# Side-chain substitutions in a minibinder against a GatB/YqeY domain protein

The target was a GatB/YqeY domain-containing protein from Bacillota.

Target sequence: MILEQLKEKMKESMKAKDKFTLTTVRMTINKLQQKSKELGRDLNEAEEIDVLTKEVKQRKDAVKMFDREDLIEQYEKEVKIIEQYLPEQMSEEEVMKLVNEKCQAEELSGPQDMGKAMKTIMPLVKGKADGNMVKECVSRVLKG

Starting minibinder: SSPPEELRELGEILQILVTAFQAGTDPAPKPFVAALRVFKQMVQVLREDAYDMPGILRELDRQEAIADAGLEVGARVKKAREAAQ

This is the structural model for those sequences.
Amino acid sequence: MILEQLKEKMKESMKAKDKFTLTTVRMTINKLQQKSKELGRDLNEAEEIDVLTKEVKQRKDAVKMFDREDLIEQYEKEVKIIEQYLPEQMSEEEVMKLVNEKCQAEELSGPQDMGKAMKTIMPLVKGKADGNMVKECVSRVLKG
Amino acid sequence: SSPPEELRELGEILQILVTAFQAGTDPAPKPFVAALRVFKQMVQVLREDAYDMPGILRELDRQEAIADAGLEVGARVKKAREAAQ
Repeated sequence: MILEQLKEKMKESMKAKDKFTLTTVRMTINKLQQKSKELGRDLNEAEEIDVLTKEVKQRKDAVKMFDREDLIEQYEKEVKIIEQYLPEQMSEEEVMKLVNEKCQAEELSGPQDMGKAMKTIMPLVKGKADGNMVKECVSRVLKG
Repeated sequence: SSPPEELRELGEILQILVTAFQAGTDPAPKPFVAALRVFKQMVQVLREDAYDMPGILRELDRQEAIADAGLEVGARVKKAREAAQ
């Protein structure tokens, strides 16, 4: 479970006196615990991945506000710390291959199948690829 | 603990956001909202440690005064300070 890994990293960061990593890990733990409290139960791994994916996306969006290199670097370091607990990210080519295979297997073609294709593909790439990039890949494959 | 460096960094982030909003006629709303949300997360973590809360509040007061023009950034900073209390 990602929560337990983050708690171990928190202890390591305290011993190493690594305040930056400690703060980043604590923000991430806080978000996981907040989501667990909202649901009234512990998160499963898919739900943990969803939370961390949103935290990464939020920071990638936030970095666009800054011209200062040191602040940009700060957020990018936070992203790298959080991404250590996410599945390895898929390239555009890997997503295209998956989408092609699934659309062919389910005989999906044309724009009318976009919804069905996304419903089939998104669970397979959740936490591994940017949702907008996946949508673009599906659109391209459905056009044939 | 909440060292003065972390509090100063929060203040600098707020100043940059306020300056960009005041200087720009059309800041990108999505990146702005994202930056504010990350800032609120940091404030919440510092509050949960329950260290130097008066120092954090003073810095938020300073940044709020700078953003006093009623801008969206100012409103979000004000909410973050209230969450830190």

All structures and outcomes described here were computed predictions, not laboratory measurements.

## P3E/A28W

The first design changed the binder's P3, in helix 1, and A28, in a loop. Neither had assignable contacts, because the starting binder could not be placed reliably on the target. The result was about as good a predicted binder as before. Its placement remained uncertain, and the starting sequence stayed on as the incumbent, the best design so far.

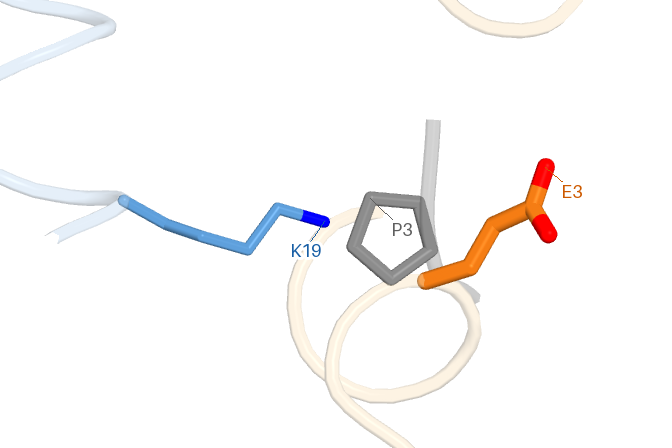
P3E with target K19, showing the old side chain in gray, the new one in orange and the target in blue. The close-ups each come from a single predicted structure, whose polar contacts are dashed; the text counts only contacts that most of the models share.

## Q41E/M42R

Q41 and M42, neighbours in binder helix 2, likewise had no defined partners. Giving them opposite charges produced a far better predicted binder, which became the incumbent.

E41 formed a salt bridge with target R59, hydrogen-bonded to Q58 and lay against M27 and K31, although the target's acidic E55 was close. R42 paired with target E78 and also touched M27. Matching two opposite charges probably fixed the helix in place, but the individual contributions were not separated.

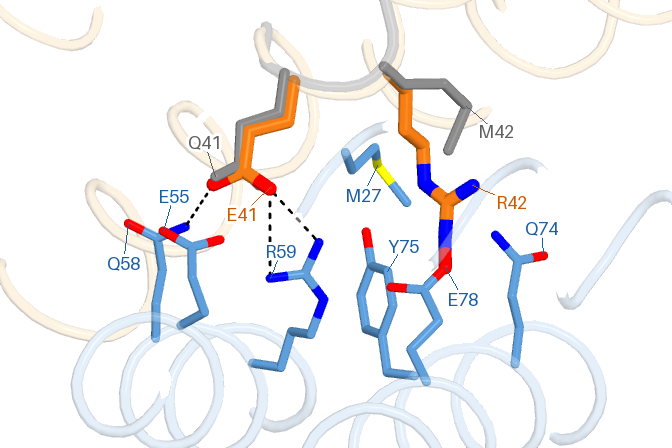
Q41E/M42R among target residues including M27, E55, Q58, R59 and E78.

## E41D/E48I

This design shortened E41, the partner of target R59, and put isoleucine at E48, which bound target R26 and N30 from further along helix 2. It was a far poorer predicted binder. D41 paired with target K31 instead of R59 and remained near E55, while I48 found no lasting partner. Shorter reach, lost charge or both may have been responsible.

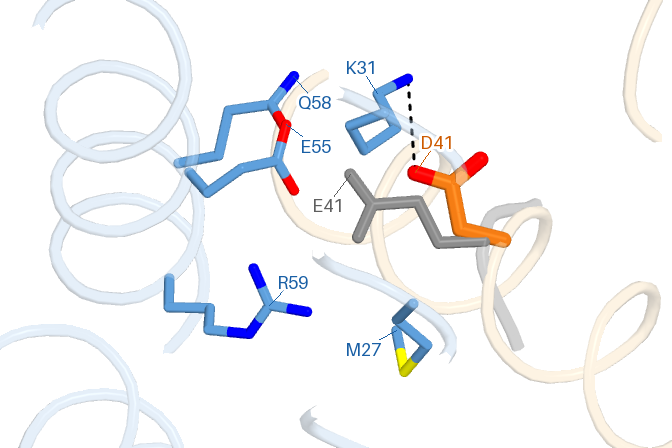
E41D with target M27, K31, E55, Q58 and R59.

## R42H/V45Q

Histidine replaced R42, the partner of target E78. Glutamine replaced V45, which rested on target R26 and M27 and shared a backbone hydrogen bond with R26. A much poorer predicted binder resulted.

H42 hydrogen-bonded to target E78 and Q45 to target N30, but the binder shifted, and E41 lost target M27 and Q58 while gaining a salt bridge to K31. The new hydrogen bonds apparently could not replace a charge pair and a compact nonpolar contact.

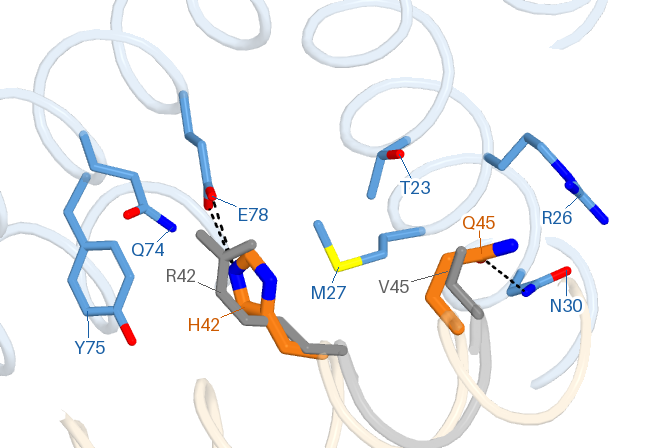
R42H/V45Q with target residues including R26, M27, N30 and E78.

## E12P/E41K

Two glutamates were replaced: E12 in helix 1, paired with target R68, and E41, paired with target R59. Compared with the incumbent, this was a far poorer predicted binder. Neither new residue held a contact, and the salt bridges from E6 to target K19 and from R42 to target E78 also disappeared. Proline may have distorted the helix, and lysine was probably unwelcome near target K31 and R59.

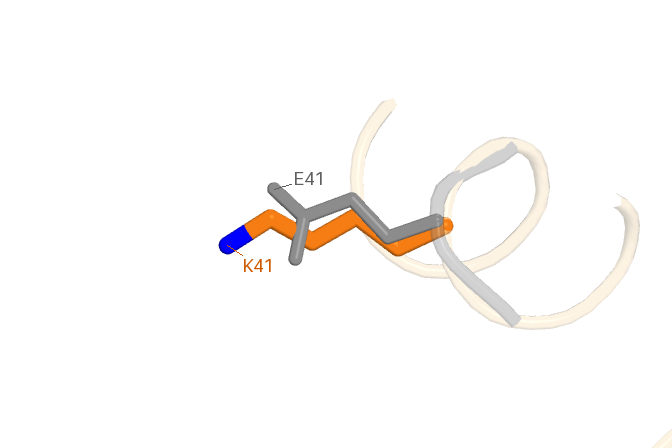
E41K, with the old binder overlaid on the new pose and no target residue near enough to draw.

## F32L/E48R

F32, which lay against target M65 early in helix 2, became leucine, and the charge of E48, the partner of target R26 and N30, was reversed. Together they made a much poorer predicted binder. L32 still touched target M65, but R48 made no stable contact, and binder D49 lost its salt bridge to target R26. Repulsion between the arginines was a plausible cause, though the smaller residue at 32 could have contributed.

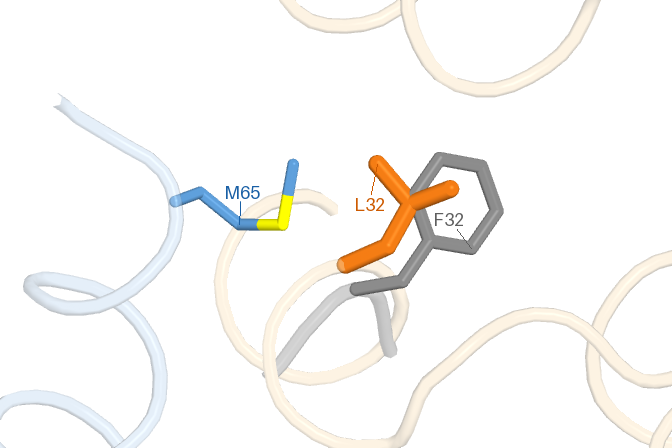
F32L beside target M65.

## P31E/V45Y

Glutamate replaced P31, which sat against target K64 and M65, and tyrosine replaced V45, on target R26 and M27. The design was a poorer predicted binder. E31 kept both contacts and added target D61, whereas Y45 only grazed target M27. Binder E41 and R42 both lost their packing on that methionine, suggesting that the large ring fitted less well than valine.

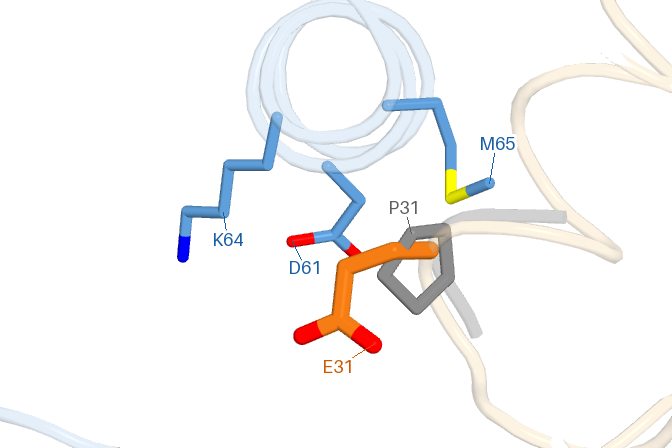
P31E with target D61, K64 and M65.

## L17P/P31I

These substitutions approached one patch from both helices: L17 had covered target M65 and F66, and P31 target K64 and M65. What emerged was a far poorer predicted binder that could no longer be positioned with confidence. No contacts were available to explain this, although a proline within helix 1 would be expected to disturb its backbone.

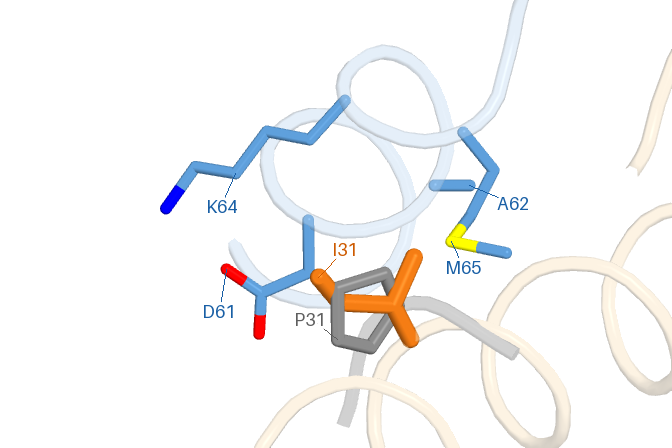
P31I drawn with target D61, A62, K64 and M65.

## E41M/V45I

Methionine took the place of E41, with its polar links to target Q58 and R59, and V45, on target R26 and M27, grew by one carbon. The pair gave a much poorer predicted binder, with no dependable placement. Loss of the charge pair seemed the likelier cause, but crowding by isoleucine could not be excluded.

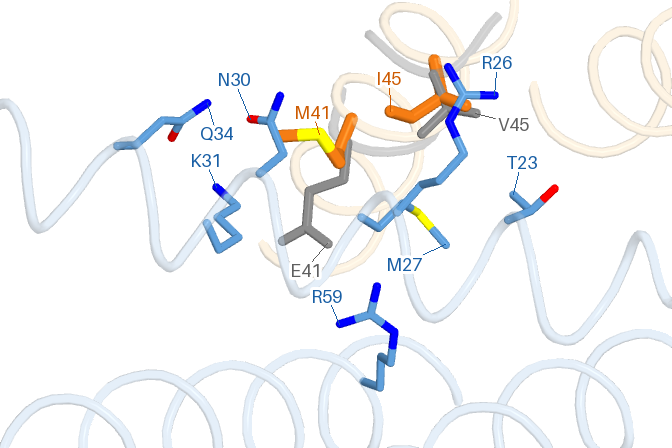
E41M/V45I with target residues including R26, M27, K31 and R59.

## E6A/E48P

This design removed an acid from each helix: E6, paired with target K19, and E48, bound to target R26 and N30. As a predicted binder it was far poorer. Neither replacement engaged the target steadily. Helix 1 also changed partners, as E9 met target L71 and Y75 while I13 lost target L71 and L17 lost target M65 and F66. The missing charges, or strain from proline, may have unsettled this packing.

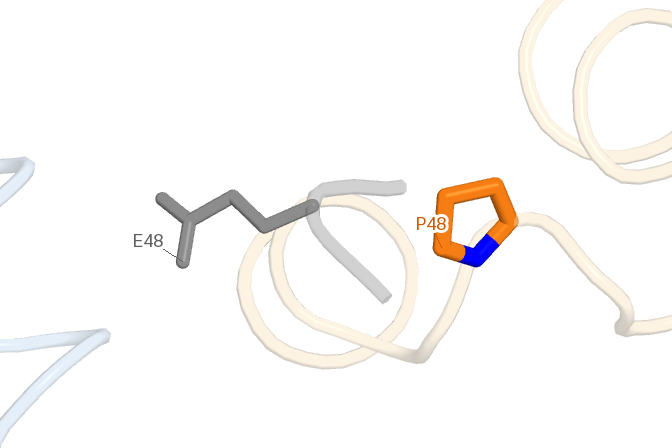
E48P, with the old binder superimposed on the new pose and no target residue within drawing range.

## I16F/E41I

I16, which touched target F66 from helix 1, was enlarged, and E41, linked to target Q58 and R59, was made nonpolar. The outcome was a far poorer predicted binder. F16 lay on target M65 instead, and binder I13 and L17 each lost a hydrophobic contact. I41 touched target M27, N30 and K31, but such packing apparently did not make up for the interactions lost.

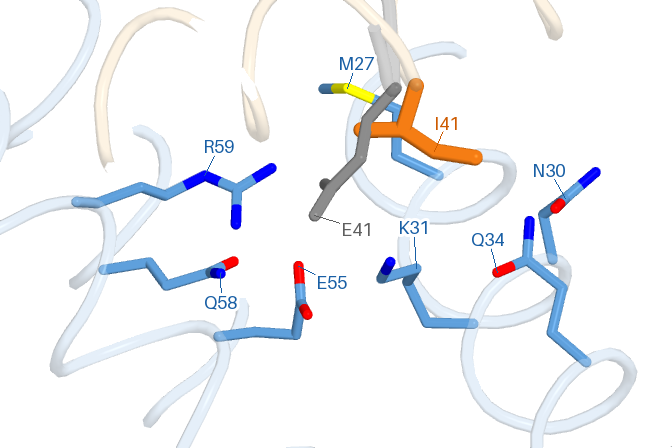
E41I among target residues including M27, N30, K31, Q58 and R59.

## E6Q/R37K

E6, the partner of target K19, became its neutral amide, and R37, which leaned on target Q58 from helix 2, became lysine. These made a much poorer predicted binder. Q6 merely brushed target K19 and T23, K37 kept the contact with target Q58, and L17 left target M65 and F66. The broken salt bridge was the more obvious suspect, though neither substitution was tested alone.

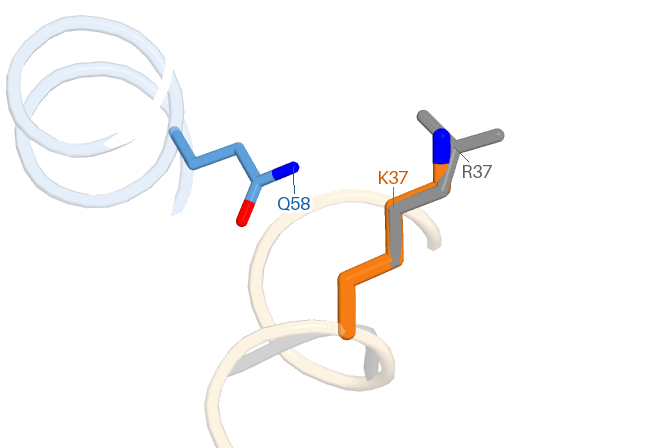
R37K beside target Q58.

## E41L/E48D

Leucine replaced E41, the partner of target R59, while E48, bound to target R26 and N30, was shortened with its charge intact. The design proved a far poorer predicted binder. L41 rested on target M27, N30 and K31, D48 had no persistent contact, and binder D49 lost target R26, which now had binder R47 nearby. Reach as well as charge may therefore have mattered at position 48.

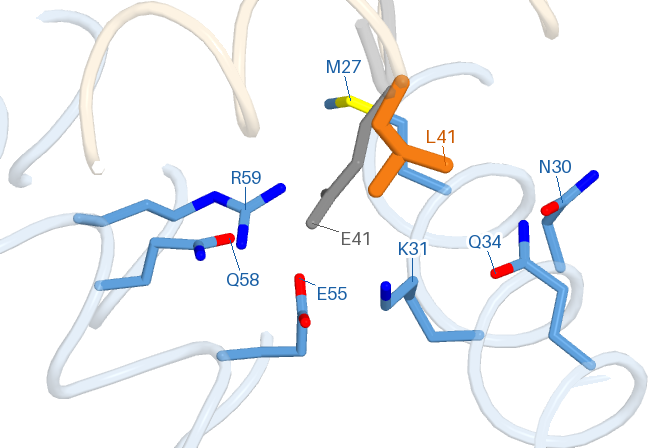
E41L with target residues including M27, N30, K31, Q58 and R59.

## V45Q/D49F

V45, seated on target R26 and M27, became polar, and D49, which bridged target K19 and R26 from helix 2, became aromatic. This was a poorer predicted binder than the incumbent. Q45 hydrogen-bonded to target R26 and still met M27, but F49 scarcely reached target K19, and R42 lost target M27 and E78. The lost charge pairs probably outweighed a new one between E41 and target K31.

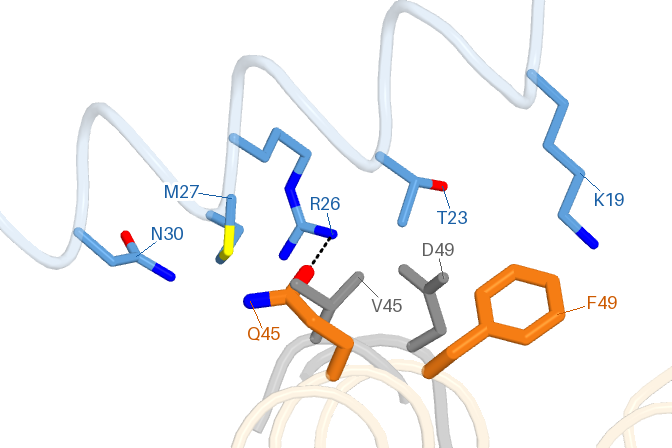
V45Q/D49F with target K19, T23, R26, M27 and N30.

## K30D/R37K

Binder K30, in helix 2, lay near the like-charged target K57. It became aspartate, and R37, against target Q58, became lysine. The combination was a better predicted binder and took over as the incumbent.

D30 made no stable contact and K37 stayed on target Q58, while A35 lost target F66 and R42 lost target M27. The gain most plausibly came from relieving repulsion between the binder's K30 and the target's K57, although a contribution from R37K remained possible.

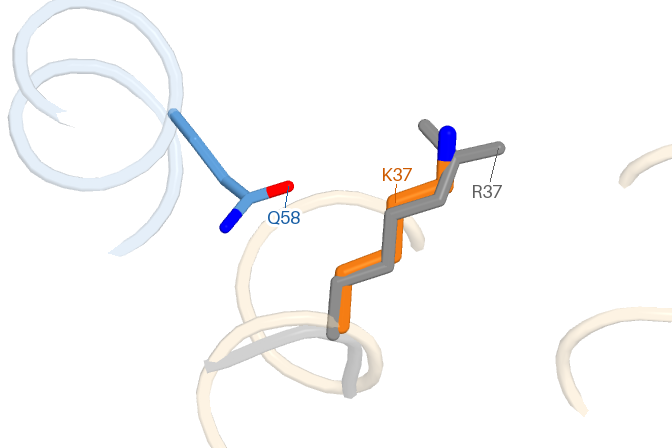
R37K shown with target Q58.

## R42N/V45Y

In the new incumbent, R42 paired with target E78 and lay on Y75, while V45 rested on target R26 and M27. Replacing them with asparagine and tyrosine gave a far poorer predicted binder. N42 only skimmed target M27. Y45 packed against target T23, R26 and M27 and hydrogen-bonded to the first two, but E48 lost target N30. The tyrosine's added contacts apparently did not offset the loss of the arginine.

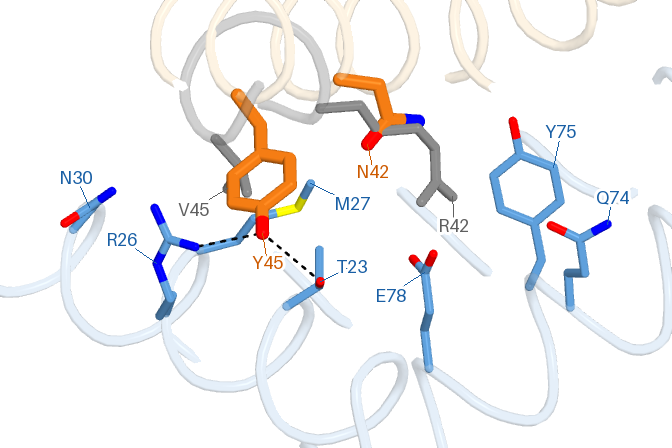
R42N/V45Y with target residues including T23, R26, M27, Y75 and E78.

## The resulting binder and the target's preferences

The best design carried K30D/R37K/Q41E/M42R. It was a far better predicted binder than the start and had a confidently modelled interface.

Final sequence: SSPPEELRELGEILQILVTAFQAGTDPAPDPFVAALKVFKERVQVLREDAYDMPGILRELDRQEAIADAGLEVGARVKKAREAAQ

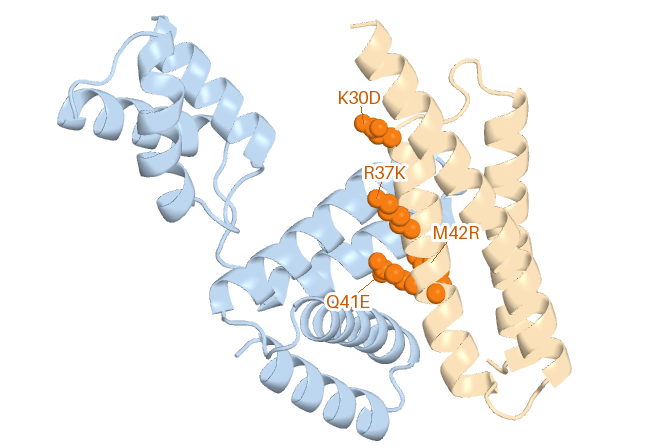
The final complex, with the target in pale blue, the binder in pale orange and the side chains that differ from the start as orange spheres.

Because substitutions came in pairs, preferences at single positions remained inferences. The predictions chiefly favored complementary charges along helix 2: glutamate at 41 for target R59 and Q58, arginine at 42 for target E78, and glutamate at 48 with aspartate at 49 for target R26. Between them, a compact valine at 45 suited target R26 and M27. On helix 1, glutamates at 6 and 12 met target K19 and R68, respectively.

The favored interface also had a nonpolar part. Binder I13, I16, L17, P31, F32 and A35 covered the target patch around M65, F66 and L71, and the binder's small A34 and V38 fitted against the target helix bearing Q58.

The predictions disfavored designs that shortened, neutralized or reversed the interface acids, replaced R42, enlarged V45 or put new prolines into the contacting helices. They also suggested keeping positive charge at binder position 30 away from target K57.